Reading the D30 edge: antibody mutants against a DUF2007 domain protein

The target is a DUF2007 domain-containing protein from a Flavobacteriales bacterium: MNANWAIVYFSTSLHKITLVKSLLEGSEIDAIILNKQNSVYPSLNFEVNIELFVHSDNVIKAKHLIKKNQL
The starting binder is an antibody Fv, with a heavy chain (HC) and a light chain (LC): VH: EVQLVESGGGVVQPGGSLRLSCAVSGFTVSSSSMHWVRQAPGKGLDWVSLIYANTDKTYYADSVKGRFTISRDSSKNSLYLQMNSLRTEDTALYYCAKDLQLKGGQSSGAIDIWGQGTMVTVSS VL: DIQMTQSPSSLSASVGDRVTITCRASQSIYIFLNWYQQKPGKAPKLLIYVADRLQSGVPSRFSGSGSGTDFTLTISSLQPEDFATYYCQQTWSNPFTFGPGTKVDIK

Numbering runs sequentially along each chain as shown, so it won't match standard antibody schemes. Everything here, structures and outcomes alike, is computed; nothing has been measured in an assay.

The modelled site combines target strand residues W5, I7, I32, I33, L34, E51, F53 and H55 with loop residues N2, A3, N4, E28, I29, D30 and K36, plus N58 from a helix. It is a greasy patch with a polar, partly acidic rim. In the starting model, LC Y30, I31, F32 and V50 cover target I32, L34, W5 and F53, while LC W92 sits against target A3, W5 and F53. The LC backbone at T91, W92 and N94 hydrogen-bonds to target N4 and N2. On the heavy chain, Y52 hydrogen-bonds to target N4, and the CDR-H3 loop places L102 by target W5, K103 by D30 and Q106 by H55.

Each mutant below is compared with the incumbent, the best design so far. A replacement stays only if it is predicted to do better.

Where does the HC K103L mutant stand relative to the incumbent in binding the target?
Prediction: level with the incumbent, which stays as it was. K103, in CDR-H3, rests against target D30. L103 keeps that contact and adds target E25 and E28. Leucine gives up a positive charge beside acidic residues, so the wider contact may simply offset that loss.

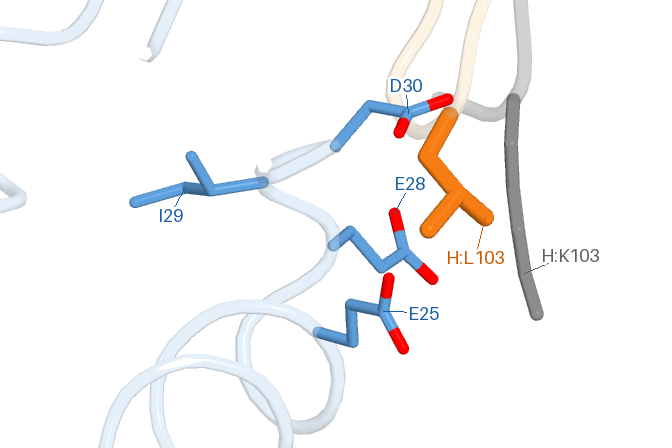
HC K103L in close-up, with the old side chain in gray, the new one in orange and target residues E25, E28, I29 and D30 in blue. In every panel, a dashed line is a polar contact in that particular model; the discussion ignores those that don't recur across predictions.

I'm deciding whether to order the LC N94Q mutant. Does it bind the target better or worse than the incumbent?
Prediction: neither, it's about the same, and the incumbent is kept. N94, in CDR-L3, makes a backbone-to-backbone hydrogen bond with target N2. Q94 loses it and only grazes target N2 and N4, and the backbone hydrogen bond from LC T91 to target N4 goes too. Those losses would suggest a weaker mutant, so the contacts don't explain the tie.

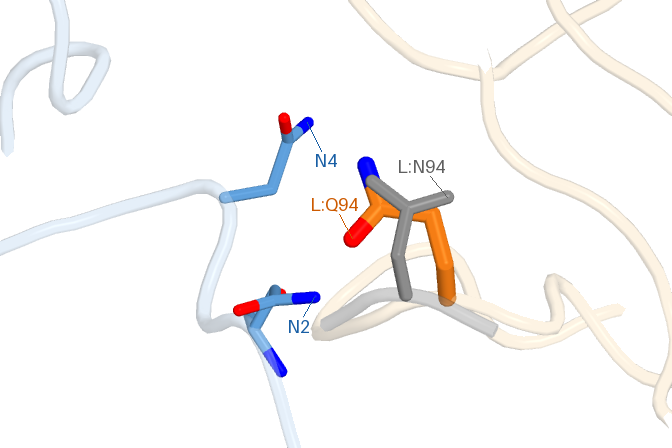
LC N94Q in close-up, with target residues N2 and N4.

Is HC S107L an upgrade?
Prediction: no, more of a sidegrade, and the incumbent stands. S107, late in CDR-H3, lightly touches target W5 and H55. The bulkier L107 touches them just as lightly, adding a brush with N4, while HC K103 now reaches target E25. The extra greasy bulk apparently finds little surface to cover.

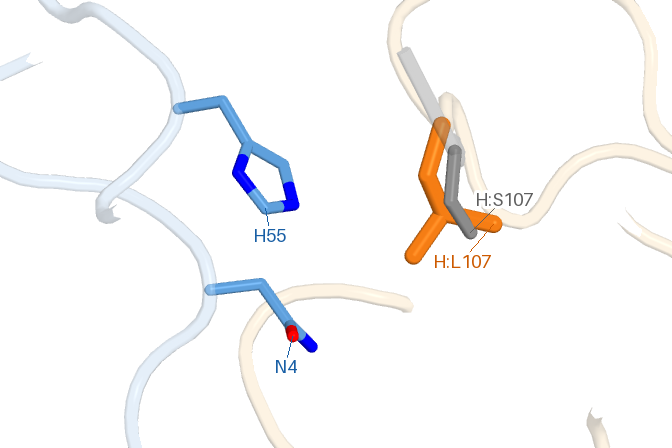
HC S107L in close-up, with target residues N4 and H55.

Where does the LC F32Y mutant stand relative to the incumbent?
Prediction: far behind the incumbent, which is kept. F32, in CDR-L1, lies against target W5 and F53, one aromatic ring among others. Tyrosine keeps the ring but adds a polar hydroxyl, which may be unwelcome in so greasy a spot. The model can't place this mutant reliably, so its actual contacts remain unknown.

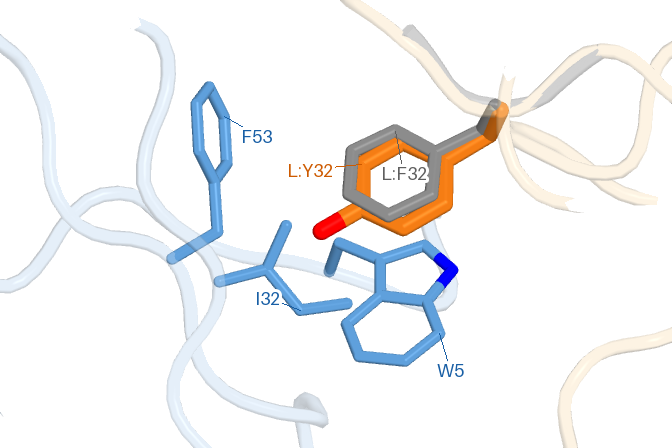
LC F32Y in close-up, the mutant laid onto the earlier design's pose, with target residues W5, I32 and F53.

Would the LC T91S mutant be worth ordering: does it bind better or worse than the incumbent?
Prediction: better; binding improves, and S91 is carried forward. T91, in CDR-L3, offers a backbone hydrogen bond to target N4. In this model S91 loses that bond and only skims target N4 and W5, while across the interface the backbone of HC G104 gains a hydrogen bond to target D30. Serine is smaller than threonine, but the contacts don't show clearly why that should help.

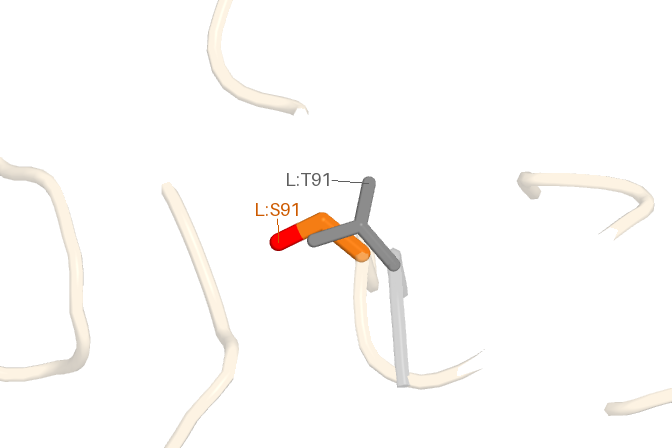
LC T91S in close-up, with no target residue close enough to be drawn.

Is HC Q106T an upgrade?
Prediction: yes, a large one, and T106 joins the incumbent. Q106, in CDR-H3, touches only target H55. T106 touches target W5, D30 and H55, and hydrogen-bonds to D30 through both its backbone and its side chain. Two light-chain contacts disappear, Q27 with target M1 and F96 with target N4. A short side chain with both a hydroxyl and a methyl plausibly suits a spot between an acid and an aromatic ring.

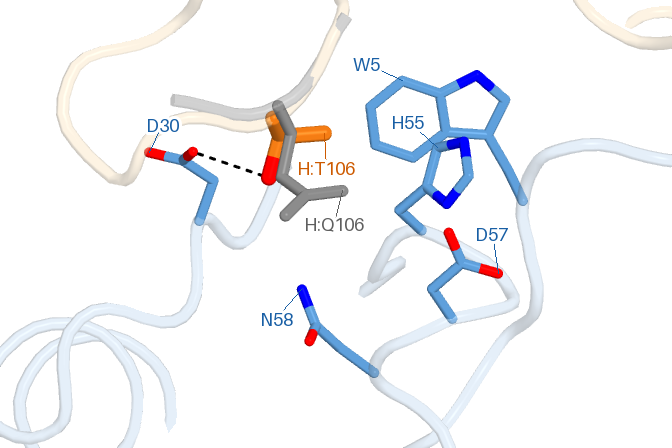
HC Q106T in close-up, with target residues W5, D30, H55, D57 and N58.

Where does the HC G104T mutant stand relative to the incumbent?
Prediction: level with it, so G104 remains. G104, in CDR-H3, has no side chain to offer, only a backbone hydrogen bond to target D30. T104 keeps that bond, touches target E28 and D30, and adds side-chain hydrogen bonds to D30 and to the backbone of E28. The neighboring HC G105 loses its own backbone hydrogen bond to D30, which may cancel part of the gain.

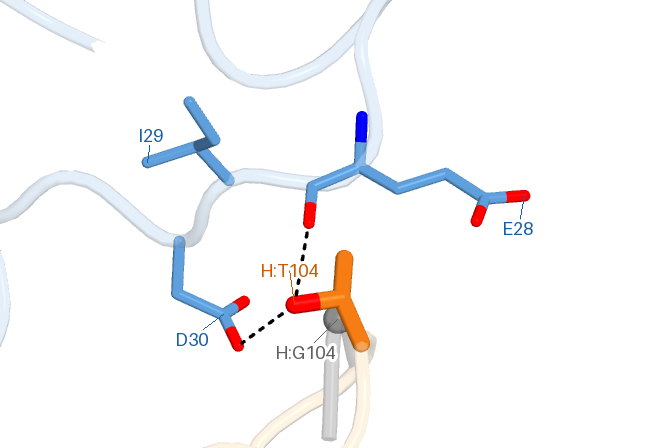
HC G104T in close-up, with target residues E28, I29 and D30.

What about ordering the HC G104S mutant, a different replacement at the same position: better or worse than the incumbent?
Prediction: better; binding improves, and S104 is carried forward. S104 keeps the backbone hydrogen bond to target D30 and adds contact with target E28. It makes fewer contacts than T104 did, yet fares better against the same incumbent. A small polar side chain seems to suit this position, though the contact lists alone wouldn't have separated the two.

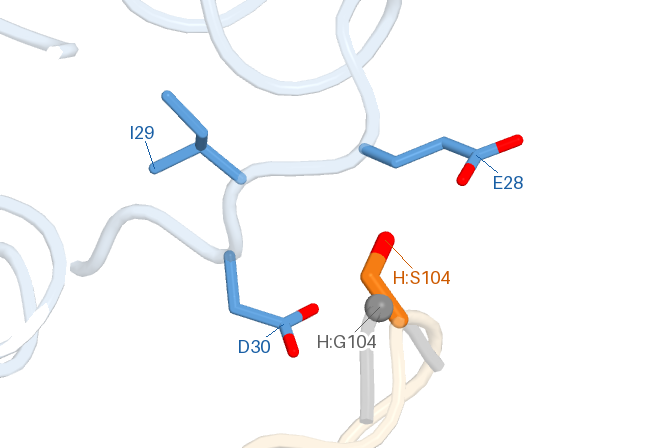
HC G104S in close-up, with target residues E28, I29 and D30.

Is LC W92F an upgrade?
Prediction: no, more of a sidegrade, and W92 is kept. W92, in CDR-L3, covers target A3, W5 and F53 and pairs backbone to backbone with target N4. F92 keeps everything except the contact with F53. Phenylalanine is smaller but still aromatic, which probably preserves most of what matters here.

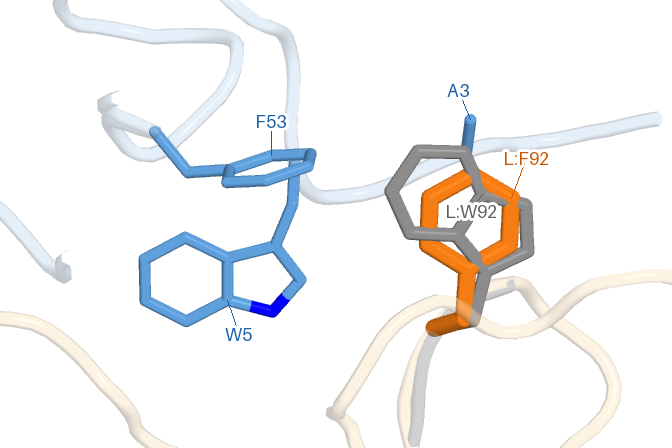
LC W92F in close-up, with target residues A3, W5 and F53.

Where does the HC L102A mutant stand relative to the incumbent?
Prediction: far behind it, so L102 stays. L102, in CDR-H3, rests on target D30 in the current model. A102 has no steady contact with the target, and the damage spreads: HC K103 and S104 lose their backbone hydrogen bonds to D30, and S104 leaves E28. A new backbone hydrogen bond from LC S91 to target W5 doesn't make up for it. Cutting the side chain down probably removes bulk that the loop needs.

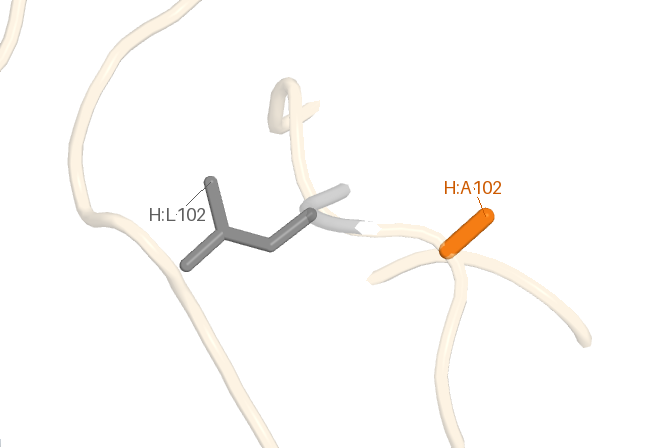
HC L102A in close-up, the old binder laid onto the new pose, with no target residue close enough to be drawn.

Would the HC L102R mutant be a better order than the incumbent, or a worse one?
Prediction: worse; binding drops by a large margin, and L102 stays. R102 does form a salt bridge with target D30, and K103 touches D30 as well. HC S107 and LC S91 gain backbone hydrogen bonds to target H55 and W5. Yet the backbone hydrogen bonds from K103 and S104 to D30 are lost, as is S104's contact with E28. The new charge pair seems unable to pay for that disruption.

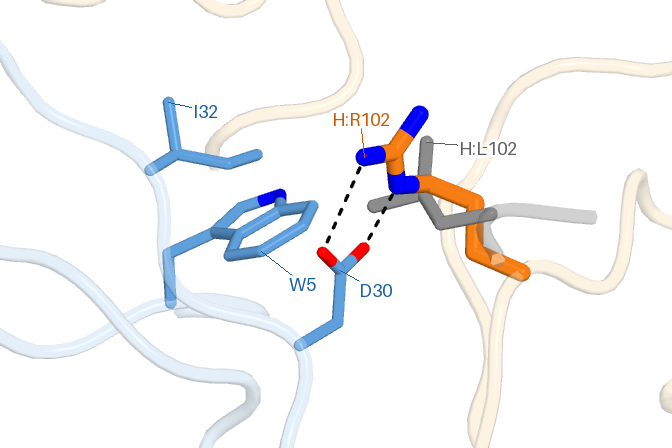
HC L102R in close-up, with target residues W5, D30 and I32.

Is LC I31P an upgrade?
Prediction: no, more of a sidegrade, and I31 remains. I31, in CDR-L1, lies against target I32 and L34. P31 keeps L34 and lets go of I32. Both side chains are nonpolar, which may be why this greasy edge tolerates the swap.

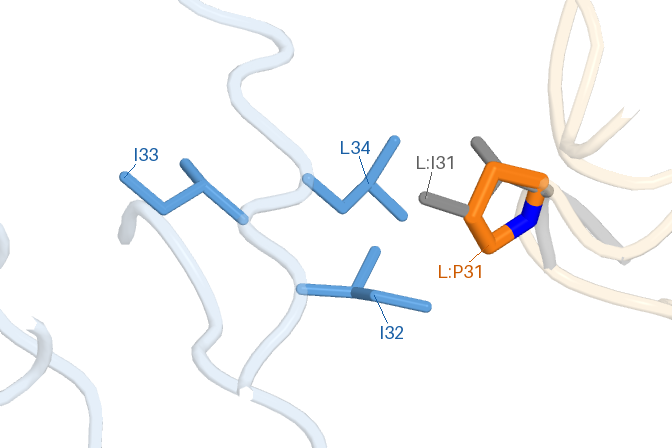
LC I31P in close-up, with target residues I32, I33 and L34.

Where does the HC S32A mutant stand relative to the incumbent?
Prediction: level with the incumbent, which is unchanged. S32 sits in CDR-H1 and has no steady contact with the target, and neither does A32. Removing a hydroxyl that touches nothing on the target would be expected to matter little.

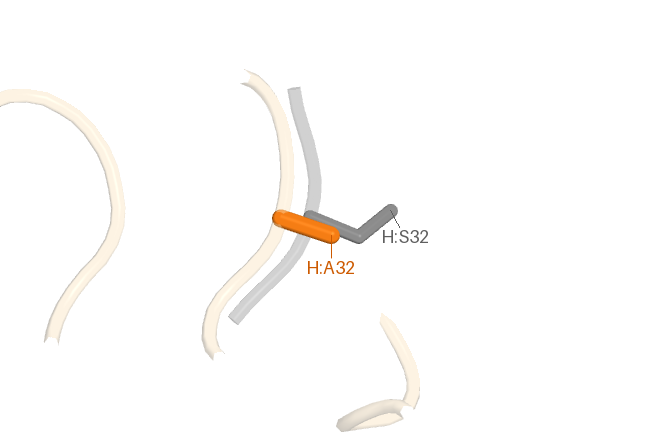
HC S32A in close-up, with no target residue close enough to be drawn.

Suppose the LC S91N mutant is next on the order sheet. Does it bind better or worse than the incumbent?
Prediction: neither, it's about the same, and S91 is kept. In the current model the backbone of S91 hydrogen-bonds to target N4. N91 keeps that bond and adds another to target W5, but LC R53 now sits near target K21, positive beside positive. The mild repulsion may offset the extra bond.

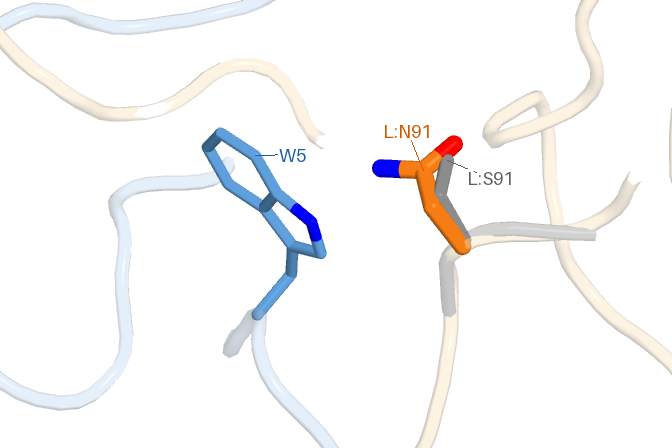
LC S91N in close-up, with target residue W5.

Is HC S104D an upgrade?
Prediction: no, a steep downgrade, and S104 stays. D104 collects contacts, touching target I29 and D30 and hydrogen-bonding to D30 and N58. But it also sets a negative charge beside the negative D30. Nearby, L102 shifts from D30 to W5, and T106 loses both its contact with W5 and its backbone hydrogen bond to D30. Repulsion between the two acids is the likeliest reason.

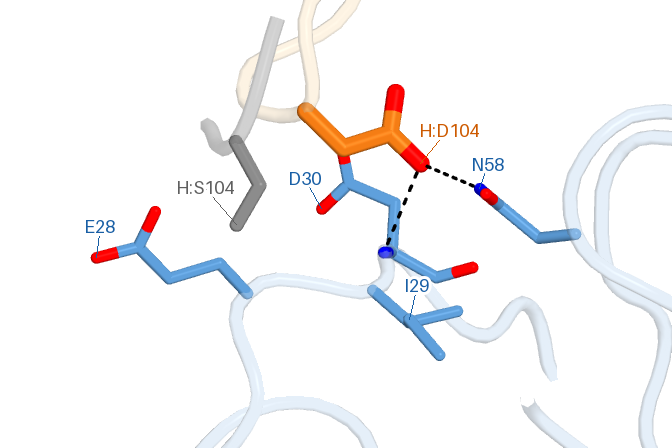
HC S104D in close-up, with target residues E28, I29, D30 and N58.

Where does the HC L102N mutant stand relative to the incumbent?
Prediction: far behind the incumbent, which keeps L102. N102 only grazes target D30 and H55. S104 and T106 lose their backbone hydrogen bonds to D30, and T106 also leaves W5. Asparagine is polar and lacks leucine's greasy bulk, which probably leaves the loop poorly anchored.

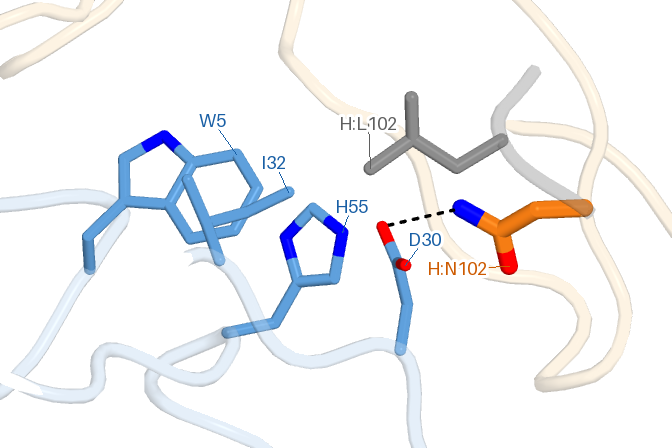
HC L102N in close-up, with target residues W5, D30, I32 and H55.

The overall best design is therefore the start plus LC T91S, HC Q106T and HC G104S, predicted to bind far better than the starting binder: VH: EVQLVESGGGVVQPGGSLRLSCAVSGFTVSSSSMHWVRQAPGKGLDWVSLIYANTDKTYYADSVKGRFTISRDSSKNSLYLQMNSLRTEDTALYYCAKDLQLKSGTSSGAIDIWGQGTMVTVSS VL: DIQMTQSPSSLSASVGDRVTITCRASQSIYIFLNWYQQKPGKAPKLLIYVADRLQSGVPSRFSGSGSGTDFTLTISSLQPEDFATYYCQQSWSNPFTFGPGTKVDIK

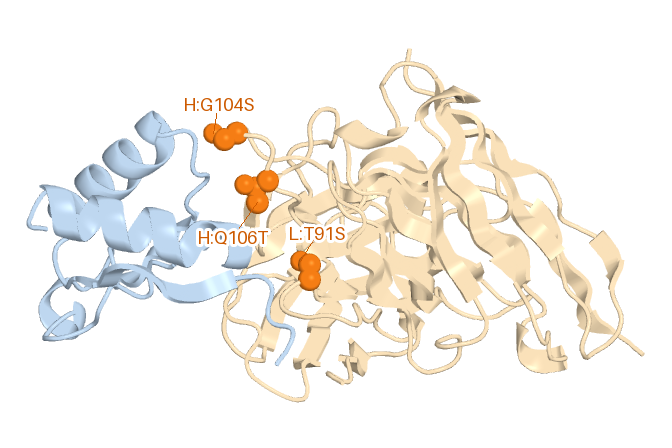
The whole final complex, with the target in pale blue, the binder in pale orange and the side chains that differ from the start as orange spheres.

What does this target want from a binder? The predictions favor a CDR-H3 that lies snugly along target D30. At HC 102 they favor leucine: alanine, asparagine and arginine all fall far behind, so neither a smaller side chain, a polar one nor a salt bridge to D30 replaces it. At HC 104 they favor a small, uncharged side chain, with serine ahead of glycine, threonine no better than glycine, and aspartate far worse. At HC 106, threonine is strongly preferred to glutamine, the only alternative tried.

On the light chain, the predictions favor a purely greasy aromatic at position 32, facing target W5 and F53, where even a tyrosine hydroxyl appears costly. Position 92 accepts tryptophan or phenylalanine. Serine at 91 is preferred to threonine and matched by asparagine, for reasons the contacts leave unclear. LC 31 and 94 and HC 32, 103 and 107 each tolerated the one replacement tried.

What to avoid, on these predictions, is a negative charge next to D30, the loss of leucine at HC 102, and counting contacts as if each were a gain: several mutants added hydrogen bonds and still came out level or far worse.